# Designing a minibinder for an HK97 gp10 family phage protein

The target is an HK97 gp10 family phage protein from Chryseobacterium, possibly a single domain of it.

Target sequence: MRVRGYKETLAALKNFGRDGENLIKDITVSGGHEIAEKAKENFRNVADGLDPTGTIMRSINFKPENNGFKAVISVNQLPMGAYIEFGTGVFVEVDPEWKDIAWQFYVNGMGQLHAHPYFYPAFDEGREKYMRDLKDALEHLTRRYNSRR

Its site combines several helices with an exposed strand. The 74-residue binder lays its second strand along that strand and sets helices 2 and 3 against the target's helices.

Starting binder: MTEEEMEKILEEIRELKKRTRDPKAYLDFMEKKFAENGGEFIVEVGKDGKIKVILNATKLAQLIRQFVKILEEE

This is the structural model for those sequences.
Amino acid sequence: MRVRGYKETLAALKNFGRDGENLIKDITVSGGHEIAEKAKENFRNVADGLDPTGTIMRSINFKPENNGFKAVISVNQLPMGAYIEFGTGVFVEVDPEWKDIAWQFYVNGMGQLHAHPYFYPAFDEGREKYMRDLKDALEHLTRRYNSRR
Amino acid sequence: MTEEEMEKILEEIRELKKRTRDPKAYLDFMEKKFAENGGEFIVEVGKDGKIKVILNATKLAQLIRQFVKILEEE
Repeated sequence: MRVRGYKETLAALKNFGRDGENLIKDITVSGGHEIAEKAKENFRNVADGLDPTGTIMRSINFKPENNGFKAVISVNQLPMGAYIEFGTGVFVEVDPEWKDIAWQFYVNGMGQLHAHPYFYPAFDEGREKYMRDLKDALEHLTRRYNSRR
Repeated sequence: MTEEEMEKILEEIRELKKRTRDPKAYLDFMEKKFAENGGEFIVEVGKDGKIKVILNATKLAQLIRQFVKILEEE
């Protein structure tokens, strides 16, 4: 008596829908939190006197939005947060994917700060894990419902 | 995932519903589409003194809700 009828199937699909949305929220919020924590960890490893007051570290923030279906991770202390990330002057180093964003901060050529990426590497790693976690969780959930009475 | 991509996926499940009443077929289709169309992310720079990155599963959640809605229709 694994599948009984159309009405029982619909009830199972509604439960699947609710469980799927809850999984997505949990994974999105956890993924955002992990990215923020990784960015802070990376920053501690590279700051070396660049943030003596701790203001930039404290500006690395995580905020869930849209009932947990969005996770926003931010660095709120600019321009210095951007200068540390991208470098200044002739020492600017930016991966191609981030060049358009770095350009918006218009790093002037008088600085001598080398790039110390802390934020975008955390996001790069975190977004790959997030996509895997979403895929794996929804596949696992789908198989669980396929095998239930 | 774009609106066009979502509408195409929704049409595919509607066509599947016409061909079968097997709930396993529906779940196999959904598993495949979730594997192909995971969450979205957006990178933004705010003029308010922020750099932002976003994990955004809003479209994926919408897709799940619309799958259930389509499969409930008679």

All structures here are computed, and every verdict on binding comes from a prediction, not a measurement. Each design makes swaps in the template, the best binder so far, and is compared with it.

## Design 1

With P23A/L55K/L60R, predicted affinity falls sharply. No reliable bound arrangement emerges, so the new contacts are unknown. Binder L55 lay against target I35 and Y130, and L60 against target I24, L134 and L138; putting charges into these greasy patches is a plausible cause.

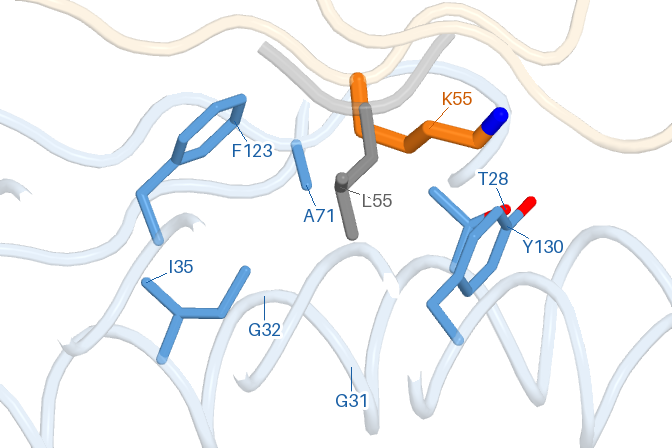
L55K near target I35, A71 and Y130, with the old side chain gray, the new one orange and target residues blue. These views use one predicted model apiece and draw its polar contacts as dashes; the text counts only contacts that most of the models share.

## Design 2

L55I/A57S/I64F is expected to help, and becomes the template. I55 keeps the backbone hydrogen bond to target A71. The S57 hydroxyl adds hydrogen bonds to target T28 and Y130, while the F64 ring, lying over target G17 and G20, extends to F16 and L138. Any of the three could contribute.

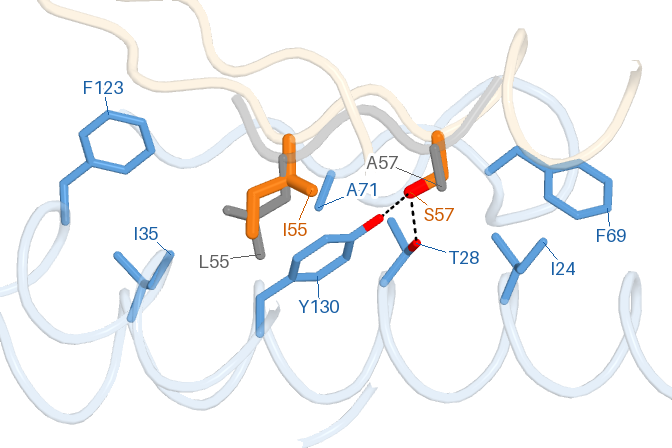
L55I and A57S beside target T28, I35 and Y130.

## Design 3

E31Q/K50E/V53G leaves predicted affinity about level, so the template stays. On helix 2, Q31 avoids a like-charge pairing with target E139 but loses the hydrogen bond to T142. E50 still meets target N76. G53 gives up side-chain contact with target I73, F119 and F123 while preserving the strand pairing.

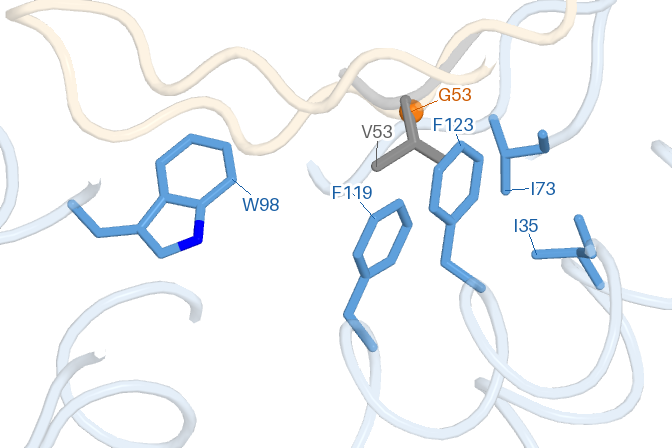
V53G among target I73, F119 and F123.

## Design 4

Predicted affinity is lower for E31A/I55L/R65S. A31 loses target L138, E139 and the hydrogen bond to T142, and S65 cannot form helix 3's salt bridge with target E21. L55 touches more target residues than isoleucine did, so the lost polar links are the more visible explanation.

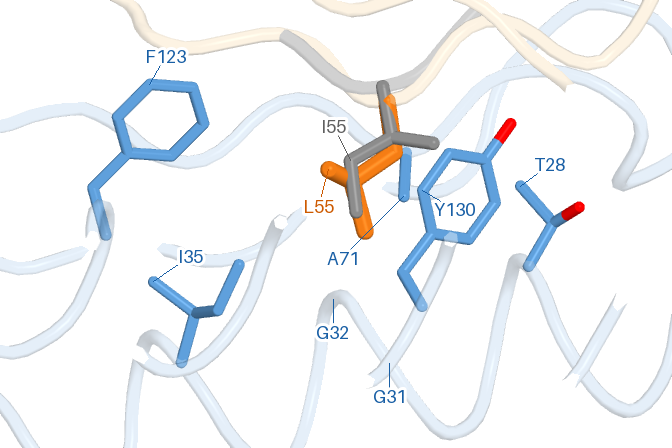
I55L near target G31, I35 and Y130.

## Design 5

Y26N/L27A/E74Q is expected to hurt. Shortening L27 withdraws helix 2 from target L13 and F16, leaving only Y145, which probably weakens hydrophobic burial. N26 loses tyrosine's faint contacts, and binder position 74 stays off the interface.

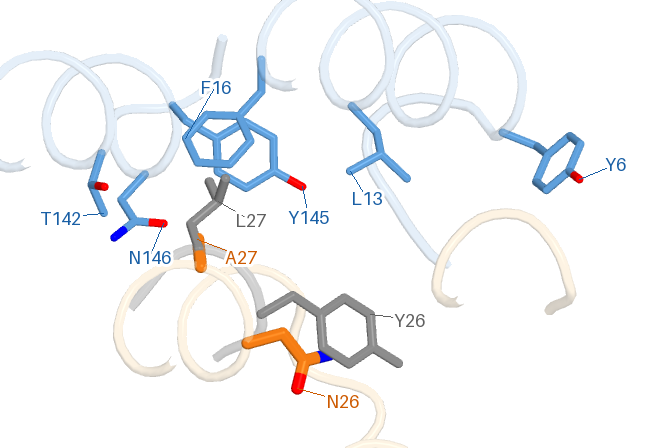
L27A and Y26N facing target L13, F16 and Y145.

## Design 6

For N37F/F41Y/E72L, predicted affinity falls. On strand 1, Y41 gains a hydrogen bond to target R127 but loses Y130. L72 trades a salt bridge with target K14 for nonpolar contact, and F37 finds no lasting partner. The new hydrogen bond apparently cannot offset the rest.

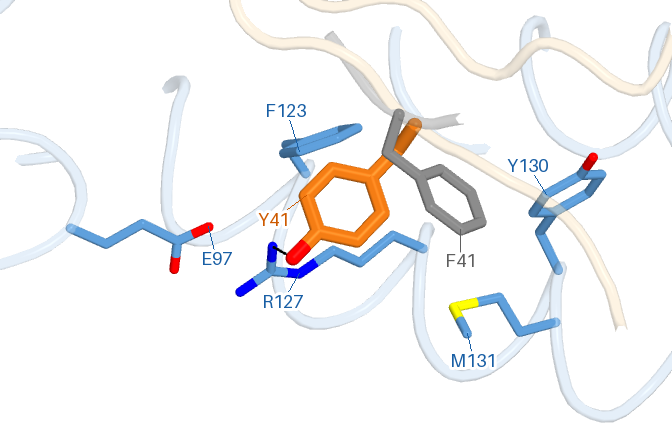
F41Y beside target F123, R127 and Y130.

## Design 7

K17M/I54L/F64T lowers predicted affinity. T64 touches only target G17 and E21, abandoning F16, I24 and L138, probably because threonine is too small to span this surface. L54 keeps the same neighbors on the target strand, and binder M17 sits clear of the target.

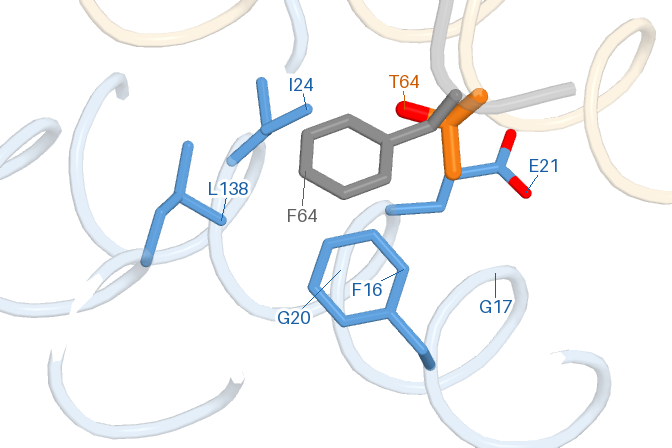
F64T near target F16, G17, I24 and L138.

## Design 8

Predicted affinity is much lower with V43G/K50F/S57I. G43 has no side chain to offer target W98 and I101. In the loop after strand 2, I57 reaches target I24 and K25 but forfeits the hydrogen bonds to T28 and Y130. Both losses may matter, despite F50 adding target S74.

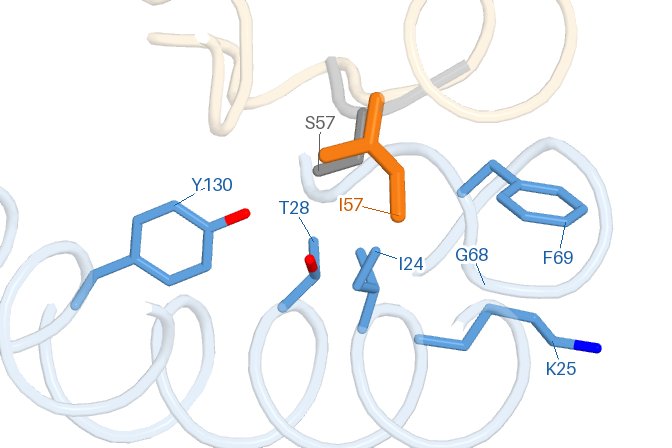
S57I near target I24, T28 and Y130.

## Design 9

K24T/V43P/N56E is expected to hurt. P43 still meets target W98 and I101, but proline lacks a backbone NH and may distort strand 1. E56 loosens contact with target K70 despite their opposite charges, and binder position 24 stays peripheral. The contacts offer no clear cause.

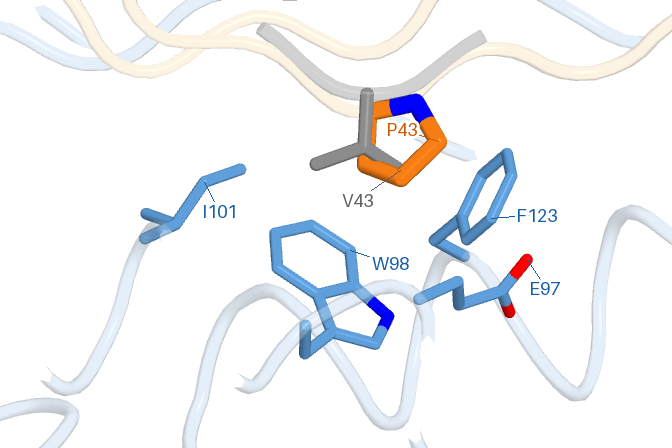
V43P beside target W98 and I101.

## Design 10

With P23L/G46S/V53G, predicted affinity rises, and this becomes the template. On helix 2, L23 adds target A12 and L13 to proline's contact with T9, while S46 merely grazes target F105. G53 again keeps only its backbone bond to target I73. Since V53G also appears in the neutral design 3, leucine's wider reach is a plausible, though unisolated, source of the gain.

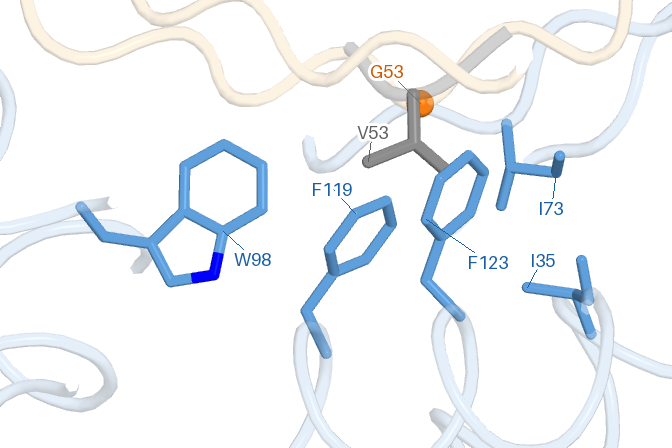
V53G facing target I73, W98 and F119.

## Design 11

Y26R/E31D/F34L is expected to hurt badly. R26 loses the aromatic ring's contacts with target T9 and L13. The shorter D31 keeps target L138 but no longer hydrogen-bonds to T142, and L34 remains marginal. Together, the swaps seem to loosen helix 2.

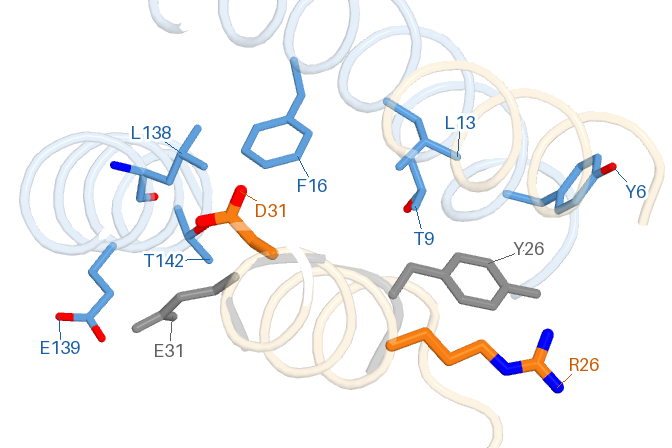
E31D and Y26R near target T9, L13, L138 and T142.

## Design 12

Predicted affinity is essentially unchanged by K24R/E31R/A61L, and the template stays. R31 touches target E139 but loses L138 and T142. R24 reaches target N146, and L61 adds target E21. Gains may balance losses, and the hydrogen bond to T142 looks dispensable.

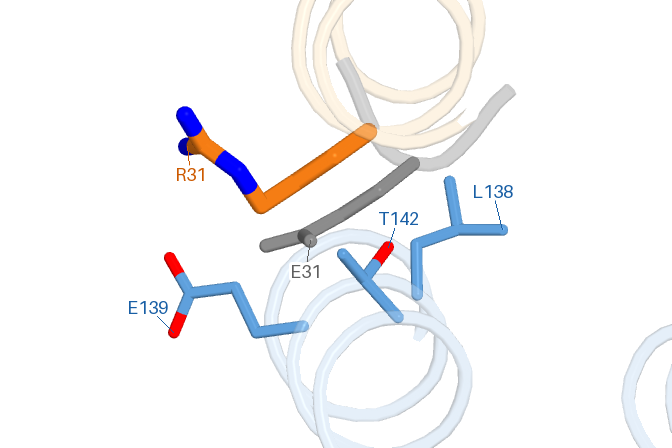
E31R beside target L138, E139 and T142.

## Design 13

L23F/D28E/I51V makes no clear difference to predicted affinity and is not kept. F23 retains only target L13, and E28 stays at the margin. On strand 2, V51 loses target E85 and F86 but holds V75, A82 and F119, suggesting that this pocket tolerates a slightly smaller branched residue.

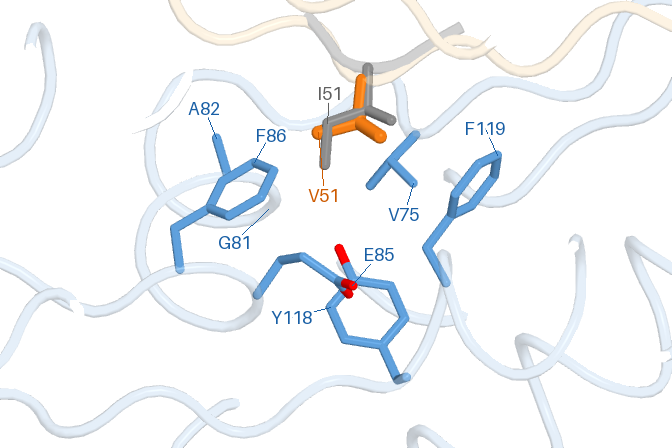
I51V among target V75, A82, F86 and F119.

## Design 14

Predicted affinity falls steeply with G53F/S57M/R65Y. F53 reaches a cluster of target aromatics, W98, F119, Y120 and F123, though its bulk may crowd the paired strands. Meanwhile, M57 loses serine's side-chain hydrogen bonds, and Y65 loses the salt bridge to target E21.

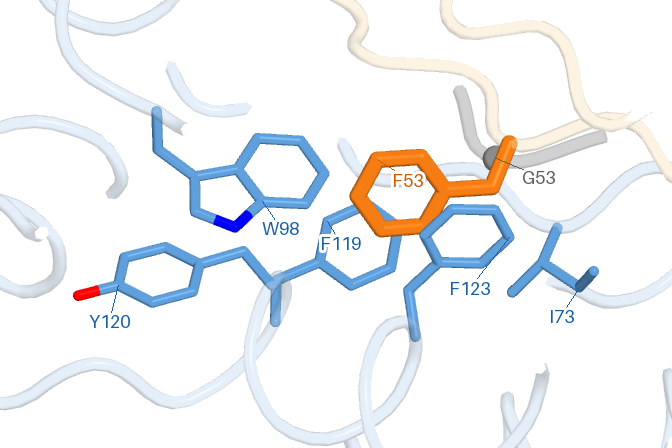
G53F among target W98, F119, Y120 and F123.

## Design 15

G49M/I51Y/L60S gives much lower predicted affinity. M49 settles against target L78 and F105, and Y51 extends to target W98 and I101, possibly overfilling its pocket. On helix 3, S60 lets go of target L134 and scarcely reaches I24. As in design 1, a polar residue replaces L60, which suggests a need for hydrophobic bulk there.

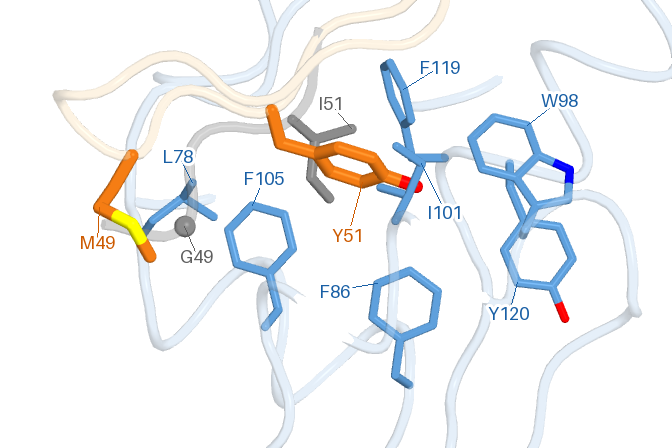
I51Y and G49M near target L78, W98, I101 and F105.

## Design 16

R21K/N56Y/F64Y is expected to hurt greatly. K21 loses target M1, and Y56 rests against target K70. Y64 keeps most of phenylalanine's neighbors but loses target E21 and I24. Its hydroxyl may be costly to bury, although these modest contact changes do not explain so large a drop.

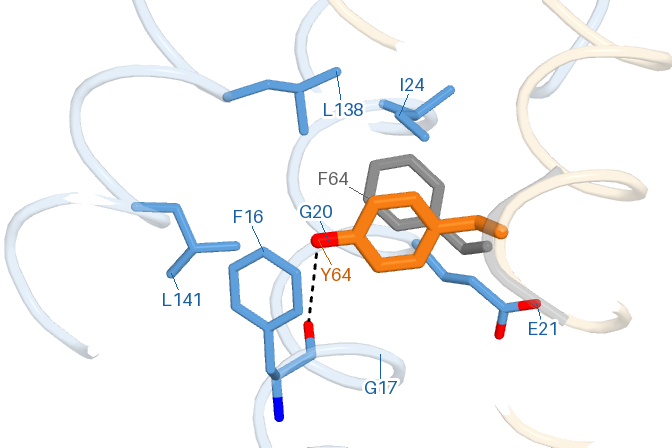
F64Y near target F16, G20, I24 and L138.

## Design 17

For G53V/I55L/E72A, predicted affinity is far lower. V53 regains contact with target I73, F119 and F123. L55 shifts from target T28 toward R127, and A72 loses the salt bridge to target K14. Both I55L and removal of E72 appear in earlier setbacks, so either could contribute.

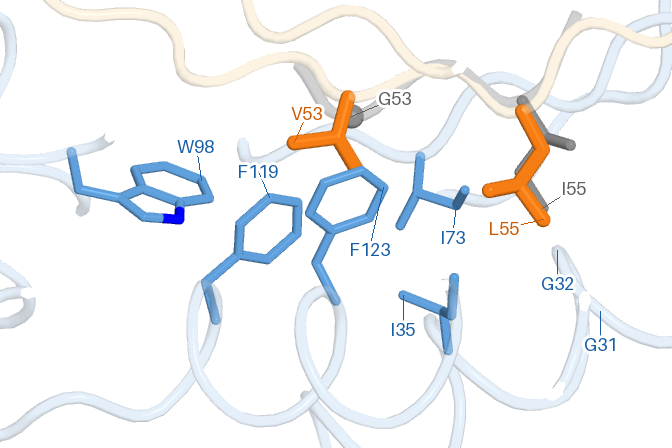
I55L and G53V near target I35, I73 and F123.

## Design 18

A35M/G53V/F64S lowers predicted affinity. On helix 2, M35 adds target L134 and L138, and V53 again meets target I73, F119 and F123. S64 hydrogen-bonds to the backbone of target G17 but surrenders the ring's broad contact, the likeliest cost given design 7.

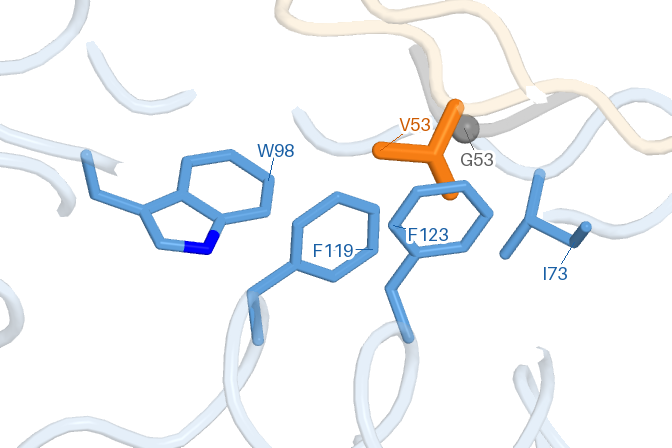
G53V beside target I73, F119 and F123.

## What the target wants

The best binder is design 10, carrying L55I/A57S/I64F and P23L/G46S/V53G. Its predicted affinity is far higher than that of the starting binder, and its modelled interface is confident.

Final binder: MTEEEMEKILEEIRELKKRTRDLKAYLDFMEKKFAENGGEFIVEVSKDGKIKGIINSTKLAQLFRQFVKILEEE

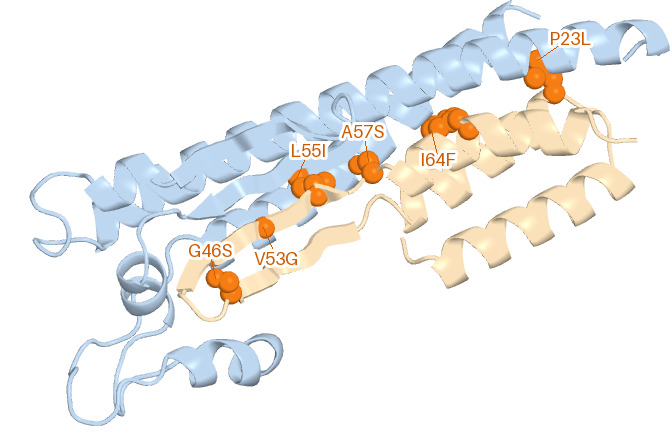
The final complex, with the target pale blue, the binder pale orange and side chains that differ from the start as orange spheres.

Because swaps always come in groups, preferences at single positions are inferences. The predictions favor a strand paired with the target's through the backbone at binder positions 51, 53, 55 and 57. They favor isoleucine or valine at 51, isoleucine at 55, and serine at 57 to hydrogen-bond with target T28 and Y130. Glycine suffices at 53, and F41 and V43 cover the neighboring target aromatics.

On helix 3, the predictions favor hydrophobic L60 and F64 against the patch around target I24, with R65 and E72 forming salt bridges to target E21 and K14. On helix 2, they favor L23, Y26 and L27 against target T9, L13 and F16, and a long polar side chain at 31.

The changes to avoid, judging by designs with lower predicted affinity, are charge at binder position 55, polar residues at 60 or 64, large hydrophobic residues at 57, aromatics at 51 or 53, glycine or proline at 43, and loss of either helix 3 salt bridge.